How does a binder grip a stretch of beta strand where greasy side chains sit among polar and charged ones? It has to offer backbone hydrogen bonds and cover hydrophobic surface without crowding the surrounding loops. That is the problem facing this nanobody on vitellogenin-6 (vit-6) from Caenorhabditis elegans.

Target sequence: ANCVVKSTKINTFDQVAYRNQFTPCYSVLAKDCGSEKSEPRFVVLMKKINEKKEWKNVKVVYGENEIEMYKTEEGLICRVNGEEIEYQPESEIEKKQYNIIWLNKNTLKFDSDDVTVQFDGVNARIHLSALYRNQQCGLCGHYDNEKETEFYDAENQENTIPKFAKSYLYKDSKCN

Starting nanobody: EVQLLESGGGLVQPGGSLRLSCAASGFTFSEHYMSWVRQAPGKGPEWVSGISDSGGSTYYAASVKGRFTISRDNSKNTLYLQMNSLRAEDTAVYYCAHGLYFAAGEEFDPRGQGTLVTVSS

Backbone model:
Amino acid sequence: ANCVVKSTKINTFDQVAYRNQFTPCYSVLAKDCGSEKSEPRFVVLMKKINEKKEWKNVKVVYGENEIEMYKTEEGLICRVNGEEIEYQPESEIEKKQYNIIWLNKNTLKFDSDDVTVQFDGVNARIHLSALYRNQQCGLCGHYDNEKETEFYDAENQENTIPKFAKSYLYKDSKCN
Amino acid sequence: EVQLLESGGGLVQPGGSLRLSCAASGFTFSEHYMSWVRQAPGKGPEWVSGISDSGGSTYYAASVKGRFTISRDNSKNTLYLQMNSLRAEDTAVYYCAHGLYFAAGEEFDPRGQGTLVTVSS
Repeated sequence: ANCVVKSTKINTFDQVAYRNQFTPCYSVLAKDCGSEKSEPRFVVLMKKINEKKEWKNVKVVYGENEIEMYKTEEGLICRVNGEEIEYQPESEIEKKQYNIIWLNKNTLKFDSDDVTVQFDGVNARIHLSALYRNQQCGLCGHYDNEKETEFYDAENQENTIPKFAKSYLYKDSKCN
Repeated sequence: EVQLLESGGGLVQPGGSLRLSCAASGFTFSEHYMSWVRQAPGKGPEWVSGISDSGGSTYYAASVKGRFTISRDNSKNTLYLQMNSLRAEDTAVYYCAHGLYFAAGEEFDPRGQGTLVTVSS
């Protein structure tokens, strides 16, 4: 299943389309919301970073790692745990639980067994493993094949679209 | 949906040559980087070679540099790998892949079946 996130429009995993505006604070696009876990296996976040342009910052929290992708005047940047990585084919292979792939100079992909995020600096496409059916929440909906519950918040309450969207603002020190 | 179809593998003697092909669809091939990745029996995936969207830049793992040549034909949506001076250690299933990889995980999610290259005397 795919969620397509554009500047003002989101098409959810269950193919429900709605309008959304991103802010300089992260919103949760997709998150492991399994009922038995206190720590999600992944969280995919997005925020707006430029008032004049539709540039976004996407962050993937995956296990102990934070992968940040964002557009600048110099191009698309990827940081892993705060450290910028440059494209470079490596002759030695280091094992990881995910891949980071340049599709071209303007498009990156984070790829894992759980979640895949393709990002071009403005728009994202998120793919989830079928294992997360009924176990995902966020602005991308619930992946439950049920359009009626698509706008339930993280506490499983039905909401208007603005309240639903606000419920997925990610709290951090700068966005309380 | 990205679809990739590899062909051209086979059995070849050391020092021989093979040319692999990969037919691509489901994306605008001419706008994307491409790679070849191989997986030997019982081993993790190994990135072999990569090529820019126009074909103007090519990249090779140290183990194949000078022996393999990656190319593409954007009018035919086809990626190629010319393999010369083949060695036993080149034996693997070869997959084409969308994009250029930084590092490979324990699993590679191929879009195709791959094509088997066996180098044996």

Every structure and outcome here is a computer prediction, and none is a bench measurement. Numbering runs sequentially along each chain, with no antibody scheme. Each design is compared with the parent sequence, the best one so far.

Q: Does Y33->Q/E107->K strengthen the nanobody's binding to the target?

A: No, predicted binding gets far weaker. In the parent, Y33 in CDR1 lies against target W102, L103 and N104, while E107 in CDR3 sits near the similarly charged target D113. The mutant cannot be placed reliably. Losing the aromatic ring may outweigh any relief from charge repulsion, but neither mutation is tested alone.

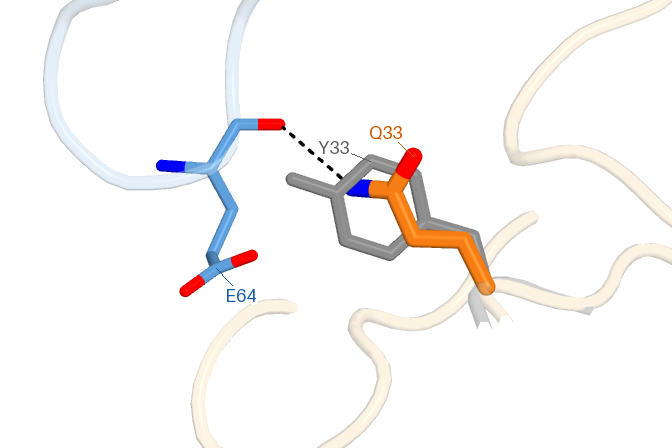
Y33->Q near target E64, with the parent laid onto the new pose, the old side chain gray, the new one orange and the target blue. The close-ups each come from a single predicted structure, whose polar contacts are dashed; a bond that most other predictions lack is treated as absent in the text.

Q: Should I expect L100->V/E107->D to boost binding?

A: No, expect a steep decline. Binder L100 in CDR3 touches target Y87 and pairs its backbone with target W102. Valine has less reach, and aspartate keeps the negative charge at 107. No dependable complex emerges to show which matters.

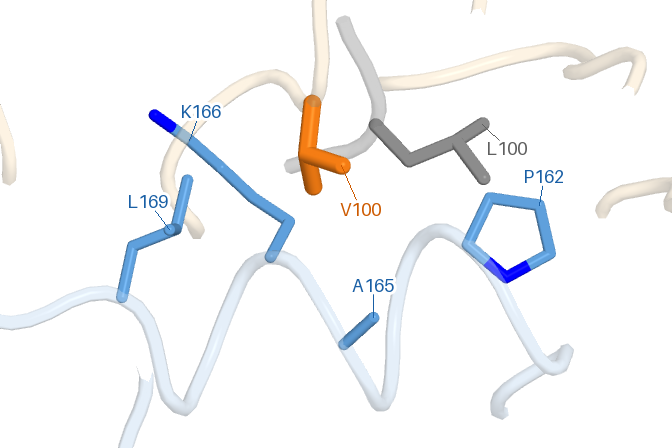
L100->V with target P162, A165, K166 and L169, the parent overlaid on the new pose.

Q: Does the nanobody bind the target better with H98->R/E107->N?

A: Yes, better in the prediction, and both mutations carry forward. At the base of CDR3, H98 rests on target L103, whereas arginine only grazes I101 and L103. Binder N107 removes the charge beside target D113 and hydrogen-bonds to target N99 and the D111 backbone. Trading repulsion for hydrogen bonds is a plausible benefit, though the two mutations share the result.

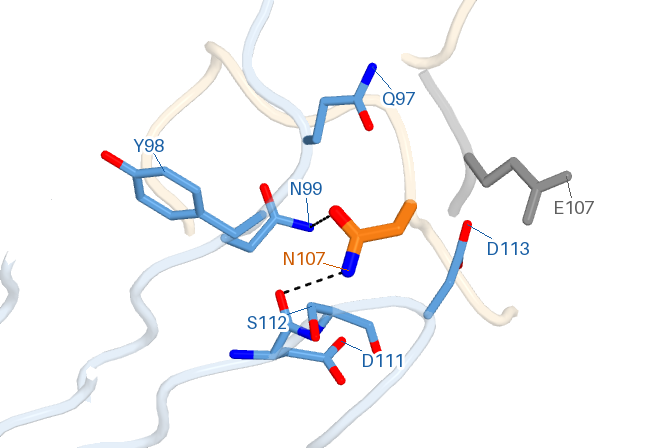
E107->N with target N99, D111, S112 and D113.

Q: If I may ask, does Y59->H/R98->H loosen the nanobody's hold?

A: Yes, the modelled hold is greatly reduced, with no trustworthy pose. Binder Y59 in CDR2 leans on target Y87, and the smaller, more polar histidine may cover it poorly. Position 98 reverts to its starting residue at the same time, so the cause is uncertain.

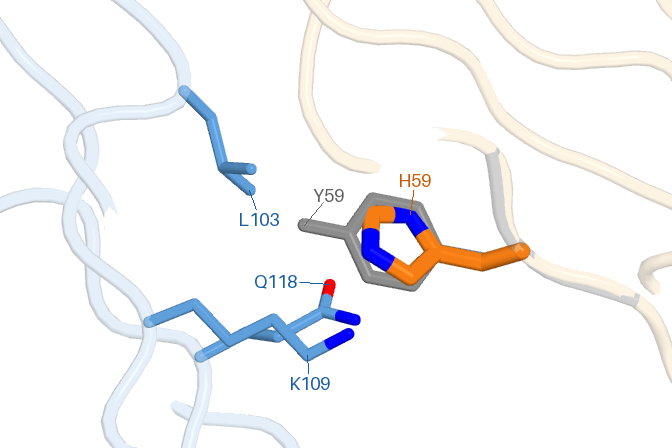
Y59->H with target L103, K109 and Q118, the parent overlaid on the new pose.

Q: Does Y101->F make this a weaker binder?

A: Yes, it is predicted to be far weaker. Y101 in CDR3 sits against target N99 and I101, and removing just its hydroxyl leaves the binding mode unresolved. The parent's contacts do not explain so large an effect.

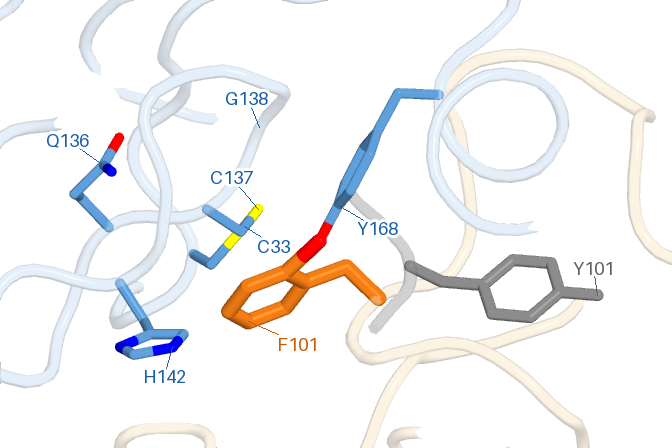
Y101->F with target Q136, H142 and Y168, the parent superposed on the new pose.

Q: With R98->Y, would you call the result a stronger or weaker binder?

A: Much weaker, by prediction. Binder R98 only brushes target I101 and L103, yet the tyrosine version finds no convincing placement. A large, rigid ring may fit poorly at the loop's base.

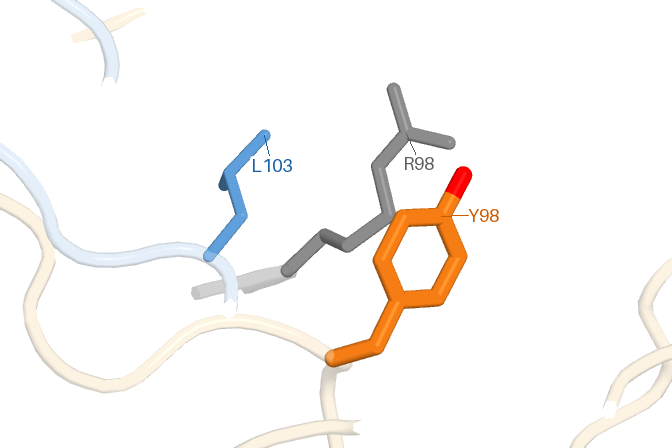
R98->Y with target L103.

Q: Does Y101->L strengthen binding?

A: No, computed binding gets weaker. Leucine still contacts target N99 and I101, but the interface shifts: binder Y33 loses its packing against target L103 and K105 while gaining a hydrogen bond to Y87. Hydrophobic contact alone seems insufficient at binder position 101, though why leucine costs less than phenylalanine is unclear.

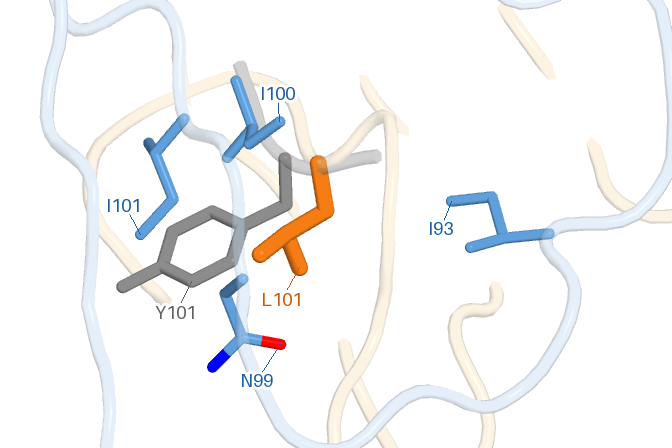
Y101->L with target I93, N99, I100 and I101.

Q: Should I expect a boost from A104->W?

A: Yes, a boost is predicted, and this becomes the parent sequence. Alanine in CDR3 touches target I93, while tryptophan makes a backbone hydrogen bond with target K96. Binder W47 takes up contact with I93 and binder A103 meets target Y98, although N107 loses its bond to target D111. The bulky residue may help by reseating the loop.

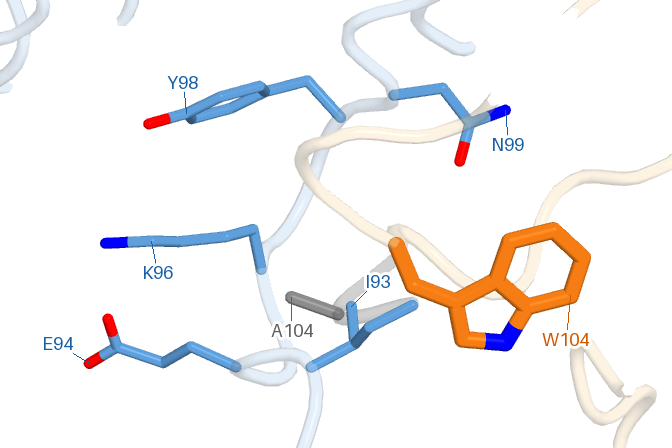
A104->W with target I93, E94, K96 and Y98.

Q: Does the nanobody bind better with G99->V/L100->M?

A: No, it is expected to bind far worse, and its position is uncertain. Binder G99 skims target I101, W102 and L103, just beside the backbone bond from L100 to target W102. There may be little room for valine, although methionine could also be responsible.

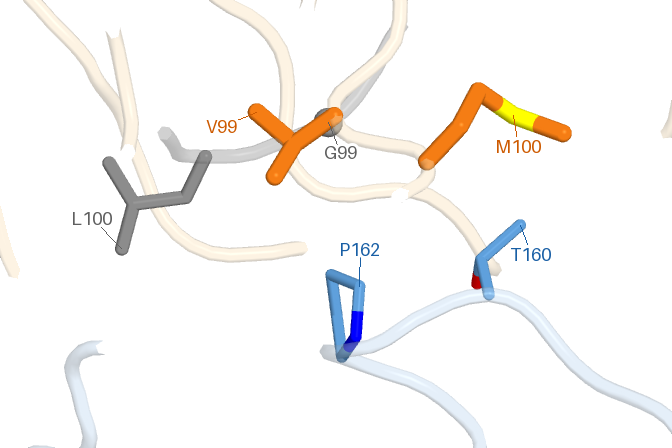
G99->V/L100->M with target T160 and P162, the parent superposed on the new pose.

Q: Forgive my asking, but does Y101->M/F102->M reduce the hold on the target?

A: Yes, the predicted hold is reduced. Both CDR3 methionines keep their predecessors' partners: target N99 and I101 for the first, and I85, E86, Y87, I100 and W102 for the second. However, binder A103 loses contact with target Y98 and its backbone bond to I100. Flexible chains may brace this segment less well than rings.

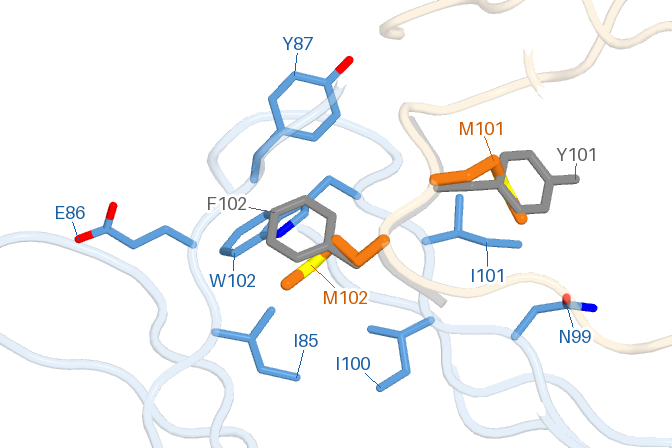
Y101->M/F102->M with target I85, Y87, N99, I101 and W102.

Q: Does L100->F/F102->Y make the nanobody a weaker binder?

A: No, modelled binding is about unchanged, so the parent stays. Binder F100 gains contact with target Y87, while Y102 keeps target I85 and I100 but gives up E86, Y87 and W102. Both retain their backbone bonds, though neighbouring A103 loses its own. Gains and losses may roughly cancel.

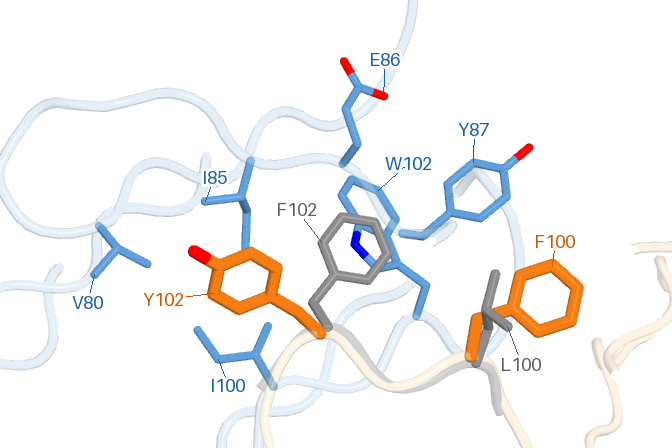
L100->F/F102->Y with target I85, Y87, I100 and W102.

Q: If L100->I/A103->V were made, would the binder be stronger or weaker?

A: Stronger, as computed, and both mutations are kept. Binder I100 preserves the backbone bond to target W102. V103 retains alanine's contacts with target Y98 and I100 and adds K96. Both new residues are beta-branched, a shape that favors extended backbone and may suit this strand pairing.

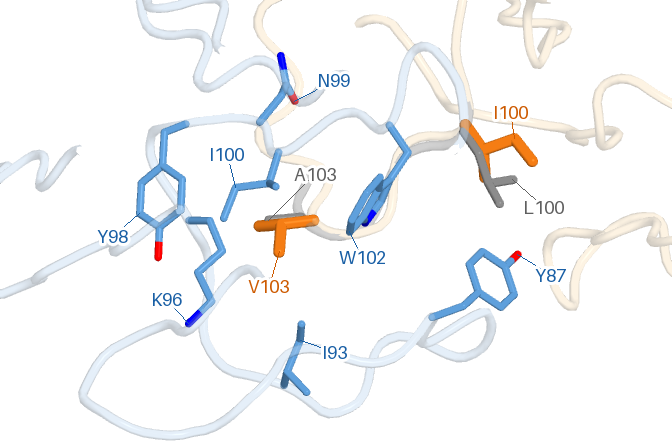
L100->I/A103->V with target K96, Y98, I100 and W102.

Q: Does Y33->M/F102->V strengthen binding?

A: No, predicted binding stays about the same, and the parent is retained. Binder M33 keeps tyrosine's contacts from target W102 through K105 and adds Y87. Binder V102 exchanges target E86 and Y87 for P89 and I100. Both backbone bonds survive, suggesting that these nonaromatic residues can together stand in for the rings.

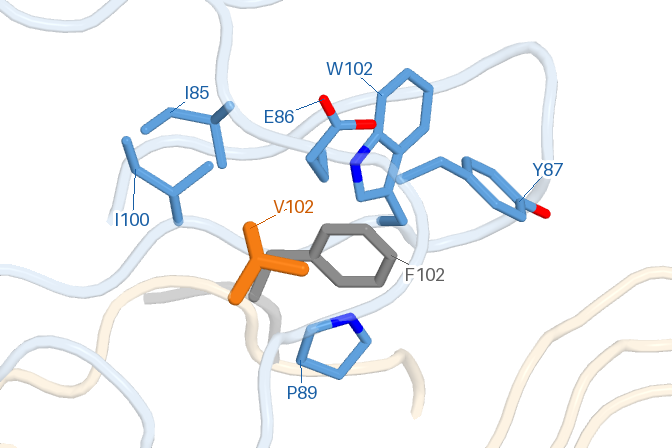
F102->V with target I85, P89, I100 and W102.

Q: Should I expect V103->W/G105->W to boost binding?

A: No, expect a large decline. In the parent's CDR3, V103 and G105 pair their backbones with target I100 and Y98, respectively. Two tryptophans may overcrowd that close approach, but there is no reliable structure to confirm it.

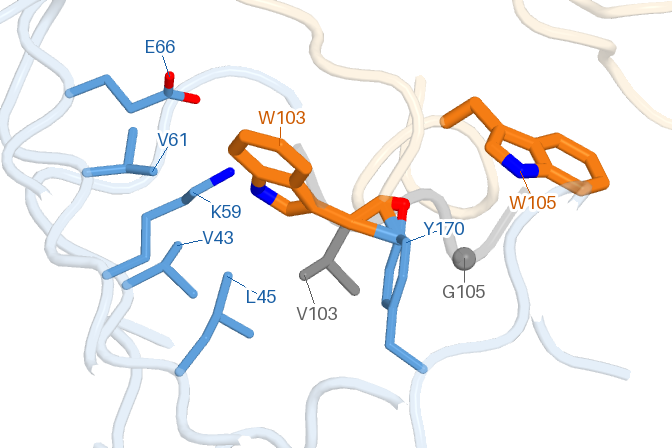
V103->W/G105->W with target V43, L45, V61 and Y170, the parent overlaid on the new pose.

The top-ranked design carries H98->R/L100->I/A103->V/A104->W/E107->N. It is predicted to bind far better than the start, with moderate confidence in its modelled interface.

Final sequence: EVQLLESGGGLVQPGGSLRLSCAASGFTFSEHYMSWVRQAPGKGPEWVSGISDSGGSTYYAASVKGRFTISRDNSKNTLYLQMNSLRAEDTAVYYCARGIYFVWGENFDPRGQGTLVTVSS

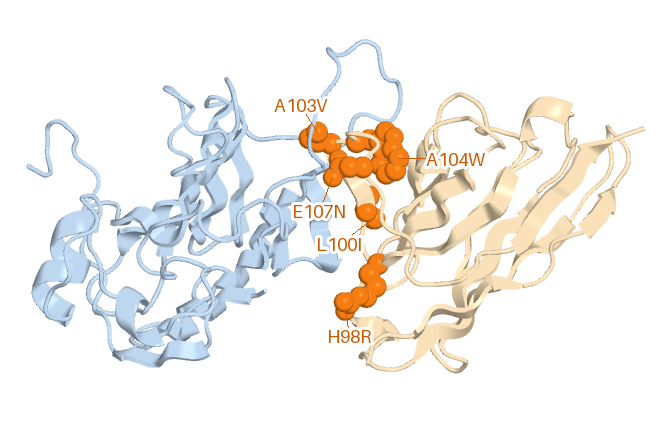
The final complex, with the target pale blue, the binder pale orange and side chains that differ from the start as orange spheres.

The predictions favor a CDR3 that runs along the target's strand, with binder positions 100, 102, 103 and 105 making backbone bonds to target W102, I100 and Y98. Binder position 33 extends that pairing to target L103.

Among the binder's side chains, they favor beta-branched residues at 100 and 103 together, tyrosine at 101, tryptophan at 104, and a neutral, hydrogen-bonding asparagine at 107 alongside arginine at 98. Positions 33 and 102 supply hydrophobic packing with some latitude in shape.

They argue against replacing Y101 or putting tyrosine at 98. On the less certain evidence of paired mutations, they also favor keeping Y59 and the glycines at 99 and 105, and avoiding glutamine at 33 or a charge at 107.